Side-chain swaps in a nanobody designed against a CheW-like domain

The target was a CheW-like domain-containing protein from an Acidobacteriota bacterium, and the sequence used may be just one domain of it. The site lay mostly on strands, with neighboring loops and a bit of helix.

Target sequence: MNTAHLLFPQADFFLSLPADRIQRIQEAGSVVPFPGAGGAVRGLSVCGGRSRIVLNLPGLLPPGAAGSDMILADGPPLWVLLEGEADGLVLEIQAPLSFSTPVAKAPRPTGTMVICDRGERHSAGVAGLISTRRLLVSFRRTAGSLTAIPASGGTR

Starting nanobody (VHH): QVQLVESGGGPVEAGGSLRLSCAASGRTSSIYSMAWFRQAPGKEREFLSVLSFRLNITSIADSVKGRFTMSRDPAKITVYLQMNGLKPEDTAVYYCAAGRESYLRLDGSPDDYDDWGQGTQVTVSS

Here is the predicted structure of the unmutated complex.
């Protein structure tokens, strides 16, 4: 039984993910970019025994919220491989990471409704609790704008 | 091969403290993570804590959170388990384990670890 949440800082708030939604954490691997992809969807990678879609987590936030992630990265990006219904996804994030147990409910940080169900308070600050359902919806909206499927049946 | 040697166990009074050490030797460059487990007589092996050297992340089980802390030596492949507020129910053999997979899992399965120490006995008297 592990009630801890993985906590990743943003400029004015945190995002969090329950430990039981995490298959594994690792250093970022190779990504095959989608043609014409931009923003949050980086591409495909084979990791954890299957192909997965790599999402840049800050890129899923609205421009105002994403702009607050101008914290300089210090080290290689990390990948969080998700469990359950979202197990085809990888969240790409920056260190540092920490585990923390929420101490109270809180309002969601402004601009996080796209990926967070609710807010919670940790000793370090307020976090938006990431929802795997909302991640999938956000990914599908982003992926639905990607119409460039290579002609795999071509003779090229 | 990797060899793991635990030390620092022994008898201690309830409420007391102990610091366990686990030193790794051999092909230590292959070690990605190290963990502490314990096994009380007649019970299943219980996960306590894991640390990843590459990710610089530590996780600790809820059952000992606030009392036990895992740390590492900055200069060598050695991890520690600081145990405070010890209770008779903490009496167990404490094991160190090392994982070579280049990722960190959080489910606490012994199957995630490739190498094991022989263990050190901790006995907490009331």
């Amino acid at each position: 039984m592990n009630t801890a949440h993985l906590l990743f800082p943003q400029a004015d708030f945190f995002l969090s993910l329950p430990a039981d939604r995490i298959q594994r954490i690792q250093e970022a691997g190779s990504v095959v970019p989608f043609p014409g992809a931009g923003g949050a969807v980086r591409g495909l990678s084979v990791c954890g025994g299957r192909s997965r879609i790599v999402l840049n987590l800050p890129g899923l936030l609205p421009p105002g919220a994403a702009g607050s992630d101008m914290i300089l990265a210090d080290g290689p990006p990390l990948w969080v491989l998700l469990e359950g219904e979202a197990d085809g996804l990888v969240l790409e994030i920056q260190a540092p990471l920490s585990f923390s147990t929420p101490v109270a409910k809180a309002p969601r940080p402004t601009g996080t409704m796209v990926i967070c169900d609710r807010g919670e308070r940790h000793s370090a600050g307020v976090a938006g609790l990431i929802s795997t359902r909302r991640l999938l919806v956000s990914f599908r909206r982003t992926a639905g704008s990607l119409t460039a499927i290579p002609a795999s049946g071509g003779t090229r | 091969q990797v060899q793991l040697v635990e030390s620092g166990g022994g008898p201690v009074e309830a409420g007391g403290s102990l610091r366990l050490s686990c030193a790794a030797s051999g092909r230590t460059s292959s070690i990605y993570s190290m963990a502490w487990f314990r096994q009380a007589p007649g019970k299943e092996r219980e996960f306590l804590s894991v640390l990843s050297f590459r990710l610089n992340i530590t996780s600790i089980a809820d059952s000992v959170k606030g009392r036990f802390t895992m740390s590492r030596d900055p200069a060598k492949i050695t991890v520690y388990l600081q145990m405070n507020g010890l209770k008779p129910e903490d009496t167990a053999v404490y094991y160190c384990a090392a994982g070579r997979e280049s990722y960190l899992r959080l489910d606490g399965s012994p199957d995630d670890y490739d190498d094991w120490g022989q263990g050190t006995q901790v006995t907490v008297s009331s």

On the target, a strand from Gln23 to Glu27 carried positive Arg24 and negative Glu27, while Ala19, Ile22, Ile25, Leu97 and Phe99 offered hydrophobic surface. The nanobody met this site with CDR2, CDR3 and the framework residues Asp62 and Lys65 (numbered sequentially, with no antibody scheme). Every structure and effect described here was computed, and none was measured. Each mutant was built on the current lead, meaning the best design so far, and compared with it.

The first mutant was Ser59Gly+Leu104Ile. Ser59 in CDR2 had rested against target Phe99, and Leu104 in CDR3 had formed a backbone-to-backbone hydrogen bond with target Ile25. The calculation disfavored the pair. Ile104 kept the bond, but Gly59 only grazed Phe99. New packing of binder Leu55 on target Glu27 and binder Leu106 on target Ile25 did not compensate. Glycine may have loosened the backbone, or the branched isoleucine may have fitted less comfortably.

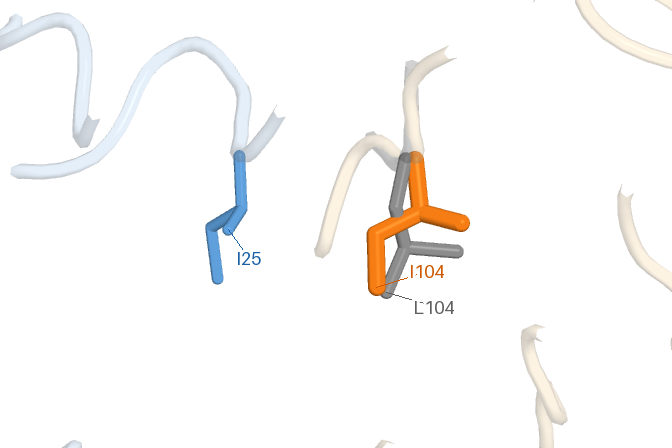
Leu104Ile is shown beside target Ile25, with the old side chain in gray, the new one in orange and the target in blue. Throughout, dashed lines are the polar contacts of just the one model drawn; the text follows the consensus of the predictions, so the two can differ.

Arg54Tyr+Leu104Asp changed the CDR2 arginine that formed a salt bridge with target Glu27, along with the leucine bonded to target Ile25. It was strongly disfavored, and the nanobody could not be placed reliably. Tyrosine has no positive charge to offer Glu27, and aspartate would bring a charge near hydrophobic surface, so either swap could have been responsible.

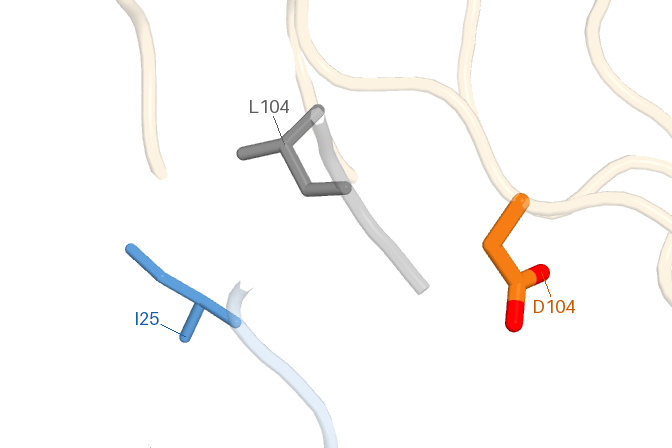
Leu104Asp is overlaid on the earlier design's pose, next to target Ile25.

Arg54Met+Leu104Thr put uncharged residues at the same positions, opposite target Glu27 and Ile25. The calculation again came out heavily against the mutant and gave no trustworthy pose. The missing salt bridge was a plausible common cause, although Leu104 had also been replaced both times.

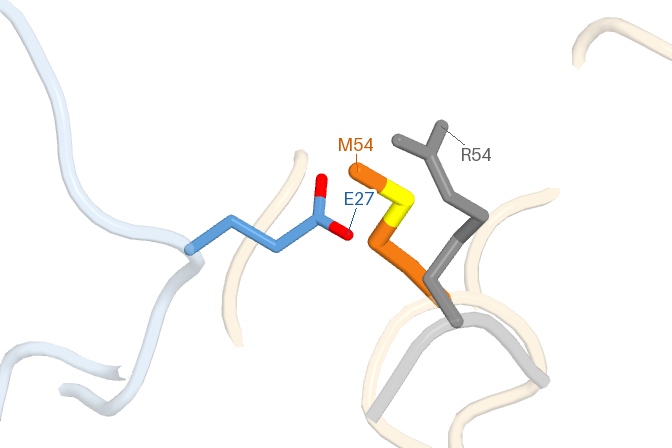
Arg54Met is superimposed on the earlier design's pose, with target Glu27.

Tyr103Phe+Arg105Leu altered two CDR3 residues near target Arg24. Tyr103 had packed against it, and Arg105 had held a like charge close by. This mutant was disfavored. Phe103 touched target Arg24 and Gln26, Leu105 lay against Arg24, and binder Leu106 reached target Ala19. Added packing and the removal of an apparent repulsion would normally look helpful, so the contacts did not explain the result.

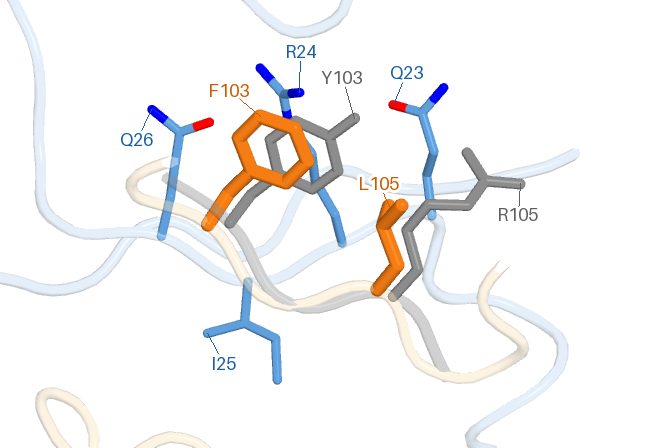
Tyr103Phe+Arg105Leu is shown along target Gln23, Arg24, Ile25 and Gln26.

Tyr32Asn+Tyr103Phe repeated the swap beside target Arg24 and added one in CDR1, where Tyr32 had only brushed target Gln26 and Glu27. The calculation favored it, and it replaced the starting design as the current lead. Asn32 made no consistent contact with the target, while Phe103 again covered Arg24 and Gln26. A ring without its hydroxyl may have sat better on the methylene groups of those side chains. Since the previous mutant also had Phe103, the accompanying swap mattered: Arg105Leu may have hurt, Tyr32Asn may have helped, or both.

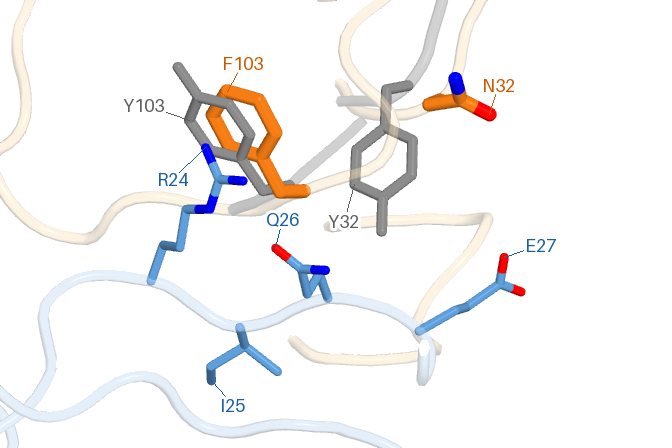
Tyr32Asn+Tyr103Phe appears with target Arg24, Ile25, Gln26 and Glu27.

On that background came Arg54Phe+Leu106Ile. Arg54 had both packed and paired its charge with target Glu27, and Leu106 in CDR3 had nestled against target Ile22 and Phe99. The mutant was disfavored by a wide margin, with no dependable pose. Phenylalanine could not supply the salt bridge, and isoleucine, which branches closer to the backbone than leucine, may have been a poor shape for the hydrophobic patch.

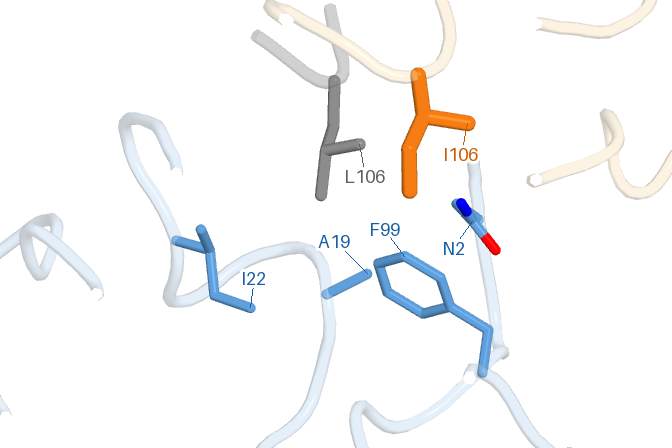
Leu106Ile is overlaid on the earlier design's pose among target Asn2, Ala19, Ile22 and Phe99.

Arg54Thr+Leu106Ile placed a small polar residue opposite target Glu27 and again changed the leucine lying on target Ile22 and Phe99. It too was strongly disfavored, and its placement was uncertain. Aromatic, flexible and small polar replacements for Arg54 had now fared alike, which suggested a need for the charge, though none had been tested alone.

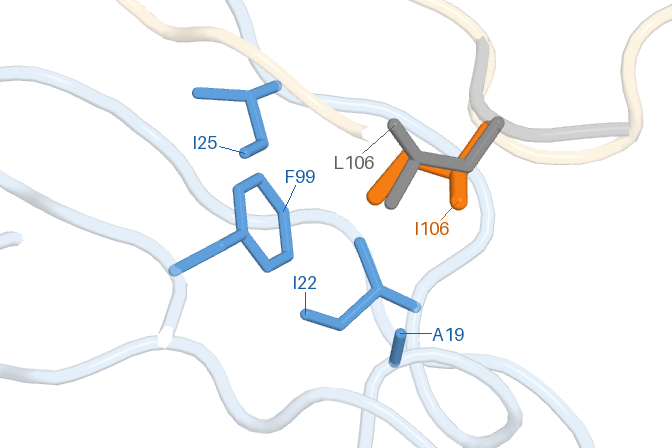
Leu106Ile is shown with target Ala19, Ile22, Ile25 and Phe99.

Thr58Leu+Ser59Tyr changed neighbors in CDR2, where Thr58 had skimmed target Phe99 and Ser59 had packed against it. This pair was favored by the calculation and joined Asn32 and Phe103 in the current lead. Leu58 still made only glancing contact, Tyr59 lay against Phe99, and binder Leu106 gained contact with target Ala19. An aromatic ring probably covered Phe99 better than serine could, but a contribution from Leu58 could not be excluded.

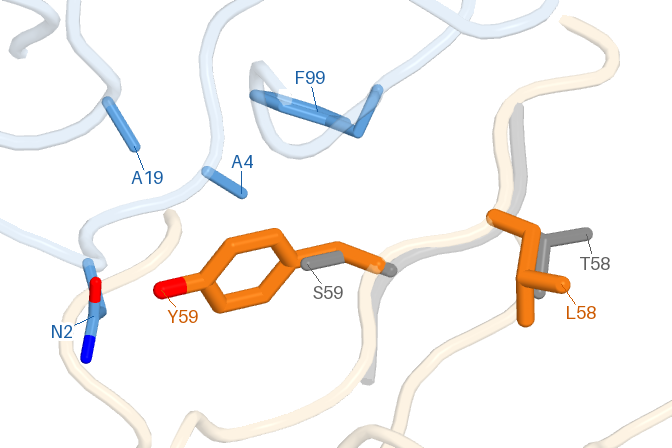
Thr58Leu+Ser59Tyr is drawn with target Asn2, Ala4, Ala19 and Phe99.

Leu104Asn+Leu106Val replaced the leucine whose backbone bonded to target Ile25 and the one now touching target Ala19, Ile22 and Phe99. The calculation strongly disfavored it and settled on no reliable arrangement. Valine may have been too short to span that patch, and asparagine took further hydrophobic character from the loop.

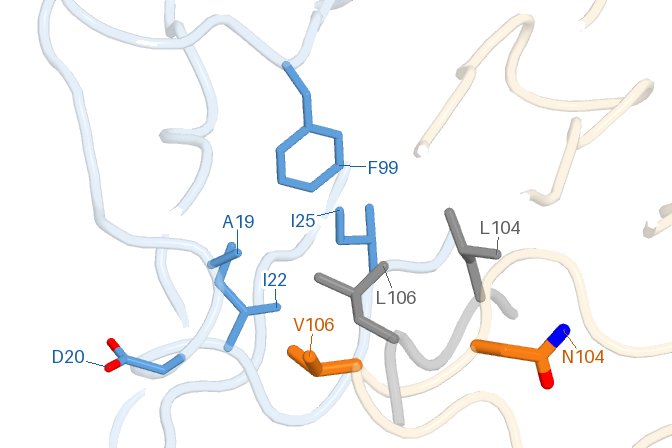
Leu104Asn+Leu106Val is laid over the earlier design's pose, with target Ala19, Asp20, Ile22, Ile25 and Phe99.

In Tyr59Lys+Arg105Trp, the outgoing tyrosine had rested on target Phe99 and the outgoing arginine on target Arg24. The result was heavily disfavored. Lys59 still reached Phe99, Trp105 touched target Gln23 and Arg24, and binder Leu106 traded target Ala19 for Ile25. A charge beside Phe99 may have been costly, or the bulky tryptophan may have nudged CDR3 out of position.

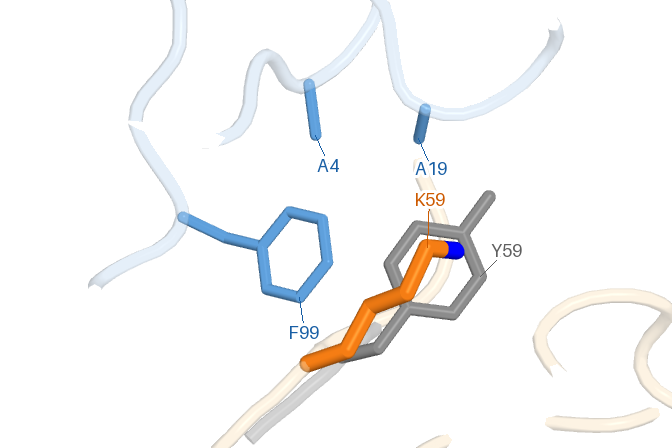
Tyr59Lys is shown near target Ala4, Ala19 and Phe99.

Ile57Val+Tyr59Val shortened two CDR2 side chains that had packed against target Phe99, with Ile57 also touching target Ile25. The calculation disfavored this mutant. Val59 stayed on Phe99, but Val57 lost Ile25 and only grazed target Leu97 and Phe99. Binder Lys65 moved its hydrogen bond from target Thr101 to the Phe99 backbone, binder Asp62 bonded to Thr101, and binder Leu55 picked up target Glu27. The smaller residues probably left the hydrophobic surface underfilled.

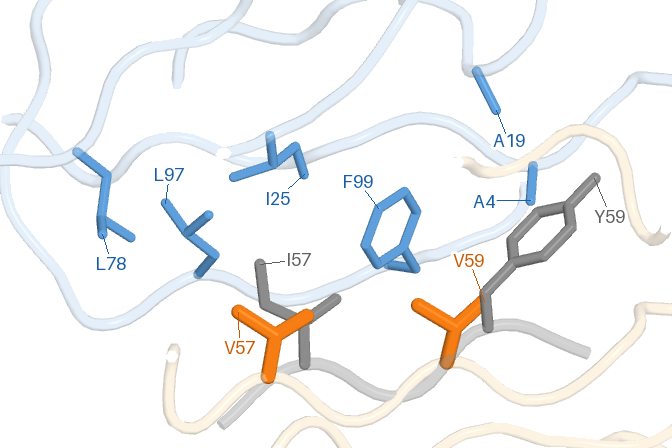
Ile57Val+Tyr59Val appears with target Ala4, Ala19, Ile25, Leu78, Leu97 and Phe99.

Phe103Glu+Leu104Phe exchanged the ring lying on target Arg24 and Gln26 and the leucine backbone-bonded to target Ile25. It was disfavored by a large margin. Yet Glu103 kept its packing and formed a salt bridge with Arg24, while Phe104 kept the bond and packed against target Ile25 and Phe99. The contacts alone did not account for this. Possibly the salt bridge did not repay the cost of stripping water from glutamate, or Phe104 crowded the interface.

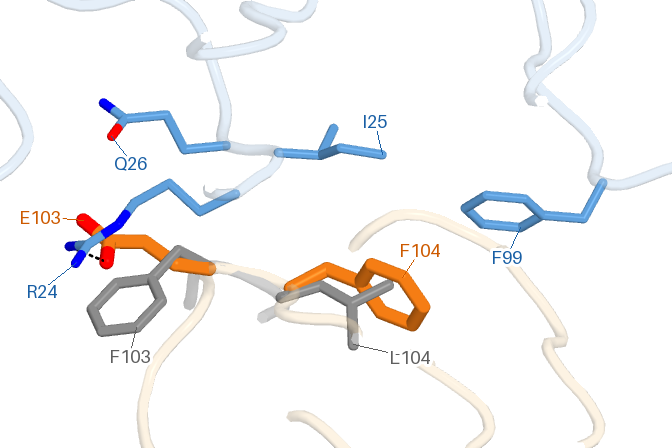
Phe103Glu+Leu104Phe is shown with target Arg24, Ile25, Gln26 and Phe99.

Ile57Phe+Phe103Tyr enlarged the residue on target Ile25 and Phe99 and restored the hydroxyl to the ring on target Arg24 and Gln26. The calculation favored the current lead over it. Both new residues kept the same partners, but binder Leu106 lost target Ala19. Extra bulk at position 57 may have shifted the nearby packing, and the result was also compatible with a preference for phenylalanine at 103.

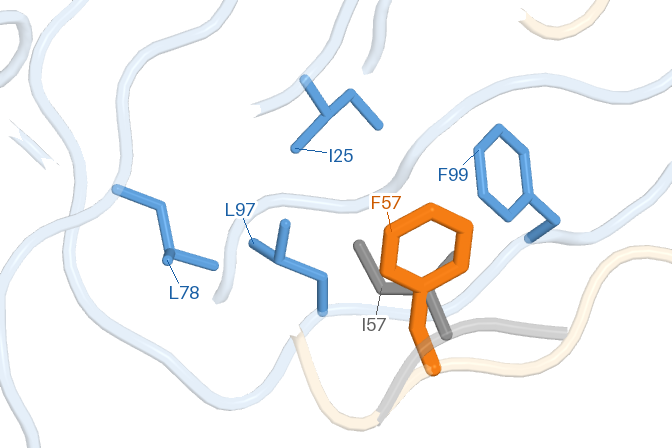
Ile57Phe is drawn among target Ile25, Leu78, Leu97 and Phe99.

Phe103Leu+Leu106Asn replaced the ring on target Arg24 and Gln26, together with the leucine on target Ala19, Ile22 and Phe99. Strongly disfavored, it yielded no credible pose. A polar amide would find few hydrogen-bond partners among those hydrophobic side chains, making Asn106 a likely cause, though losing the ring could also have mattered.

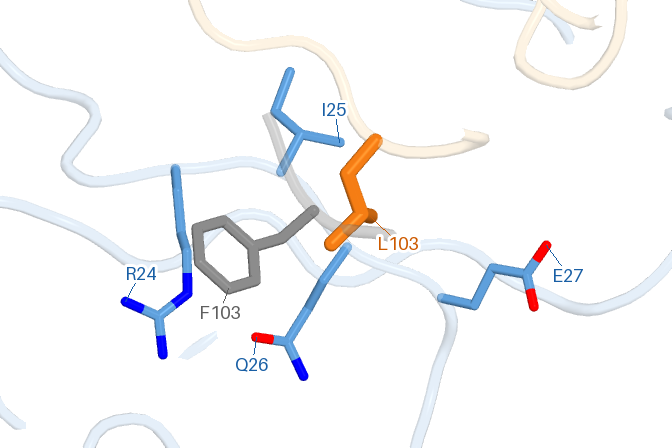
Phe103Leu is shown beside target Arg24, Ile25, Gln26 and Glu27.

Leu58Met+Leu104Tyr changed one leucine that had lightly touched target Phe99 and another whose backbone paired with target Ile25. The calculation sharply disfavored it and left the pose unresolved. Because position 58 was peripheral, the large tyrosine was the likelier cause. A residue that bonds through its backbone still needs room for its side chain.

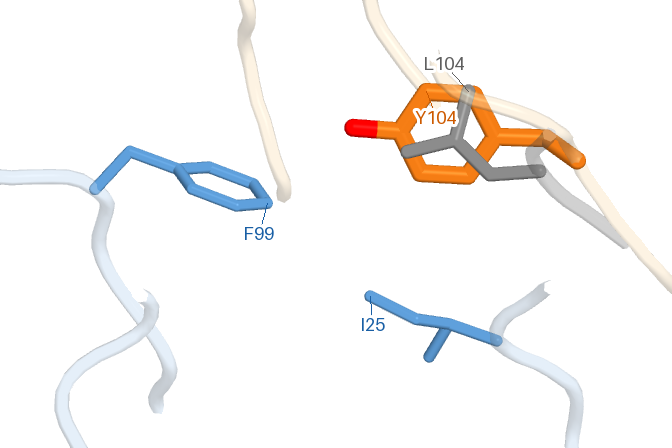
Leu104Tyr appears with target Ile25 and Phe99.

Leu55His+Phe103Asp swapped the CDR2 leucine on target Ile25 and Gln26 and the CDR3 ring on target Arg24 and Gln26. This mutant was strongly disfavored. His55 contacted target Glu27 and Leu78 instead, Asp103 kept its packing and added a salt bridge to Arg24, and binder Leu104 packed against Ile25. Losing Leu55's cover over Ile25 may have hurt, and once more an acid paired with Arg24 was not enough to rescue a mutant.

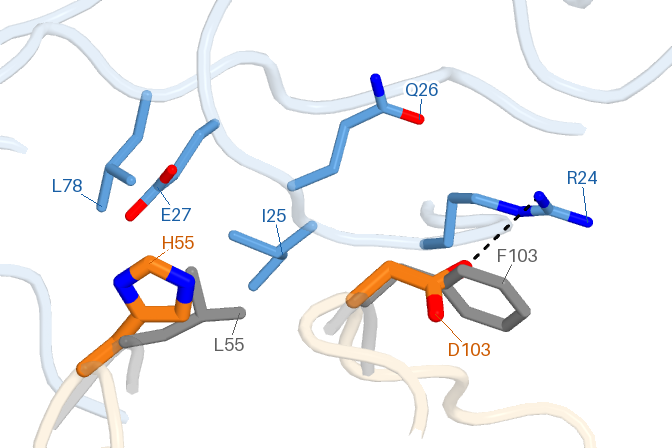
Leu55His+Phe103Asp is shown with target Arg24, Ile25, Gln26, Glu27 and Leu78.

The best design overall was Tyr32Asn+Thr58Leu+Ser59Tyr+Tyr103Phe. The calculation strongly favored it over the starting nanobody and predicted its interface with confidence.

Final sequence: QVQLVESGGGPVEAGGSLRLSCAASGRTSSINSMAWFRQAPGKEREFLSVLSFRLNILYIADSVKGRFTMSRDPAKITVYLQMNGLKPEDTAVYYCAAGRESFLRLDGSPDDYDDWGQGTQVTVSS

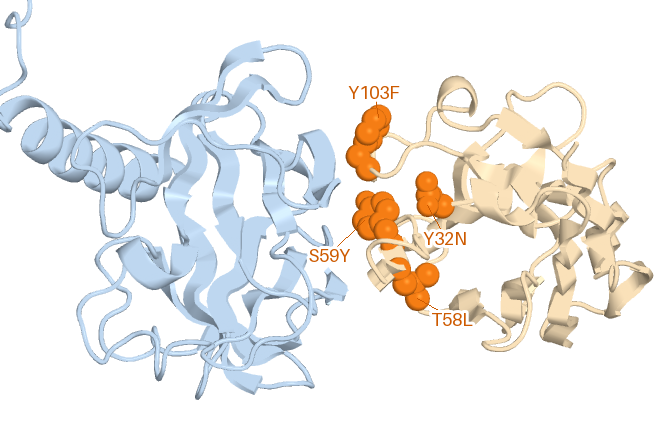
The whole final complex is shown with the target in pale blue, the binder in pale orange and the side chains that differ from the start as orange spheres.

Taken together, the predictions favored a binder that covered the target's hydrophobic surface with closely fitting side chains: Leu55 on target Ile25 and Gln26, Ile57 on target Ile25 and Phe99, aromatic Tyr59 on target Phe99, and Leu106 on target Ala19, Ile22 and Phe99. Along the target strand, they favored positive Arg54 opposite target Glu27, Phe103 across target Arg24 and Gln26, and Leu104 backbone-bonded to target Ile25. Binder Arg105 stayed against target Arg24 despite the like charge, and binder Lys65 hydrogen-bonded to target Thr101. Binder Asn32 and Leu58 came along with little or no direct contact.

Because swaps always came in pairs, these preferences for single positions were inferences. The predictions went against mutants that removed the charge at binder position 54, put polar residues at 55 or 106, resized Ile57, reshaped Leu106, placed glycine, valine or lysine at 59, or replaced Leu104 or Arg105. They also went against both mutants that traded the ring at 103 for an acid, even though each gained a salt bridge with target Arg24.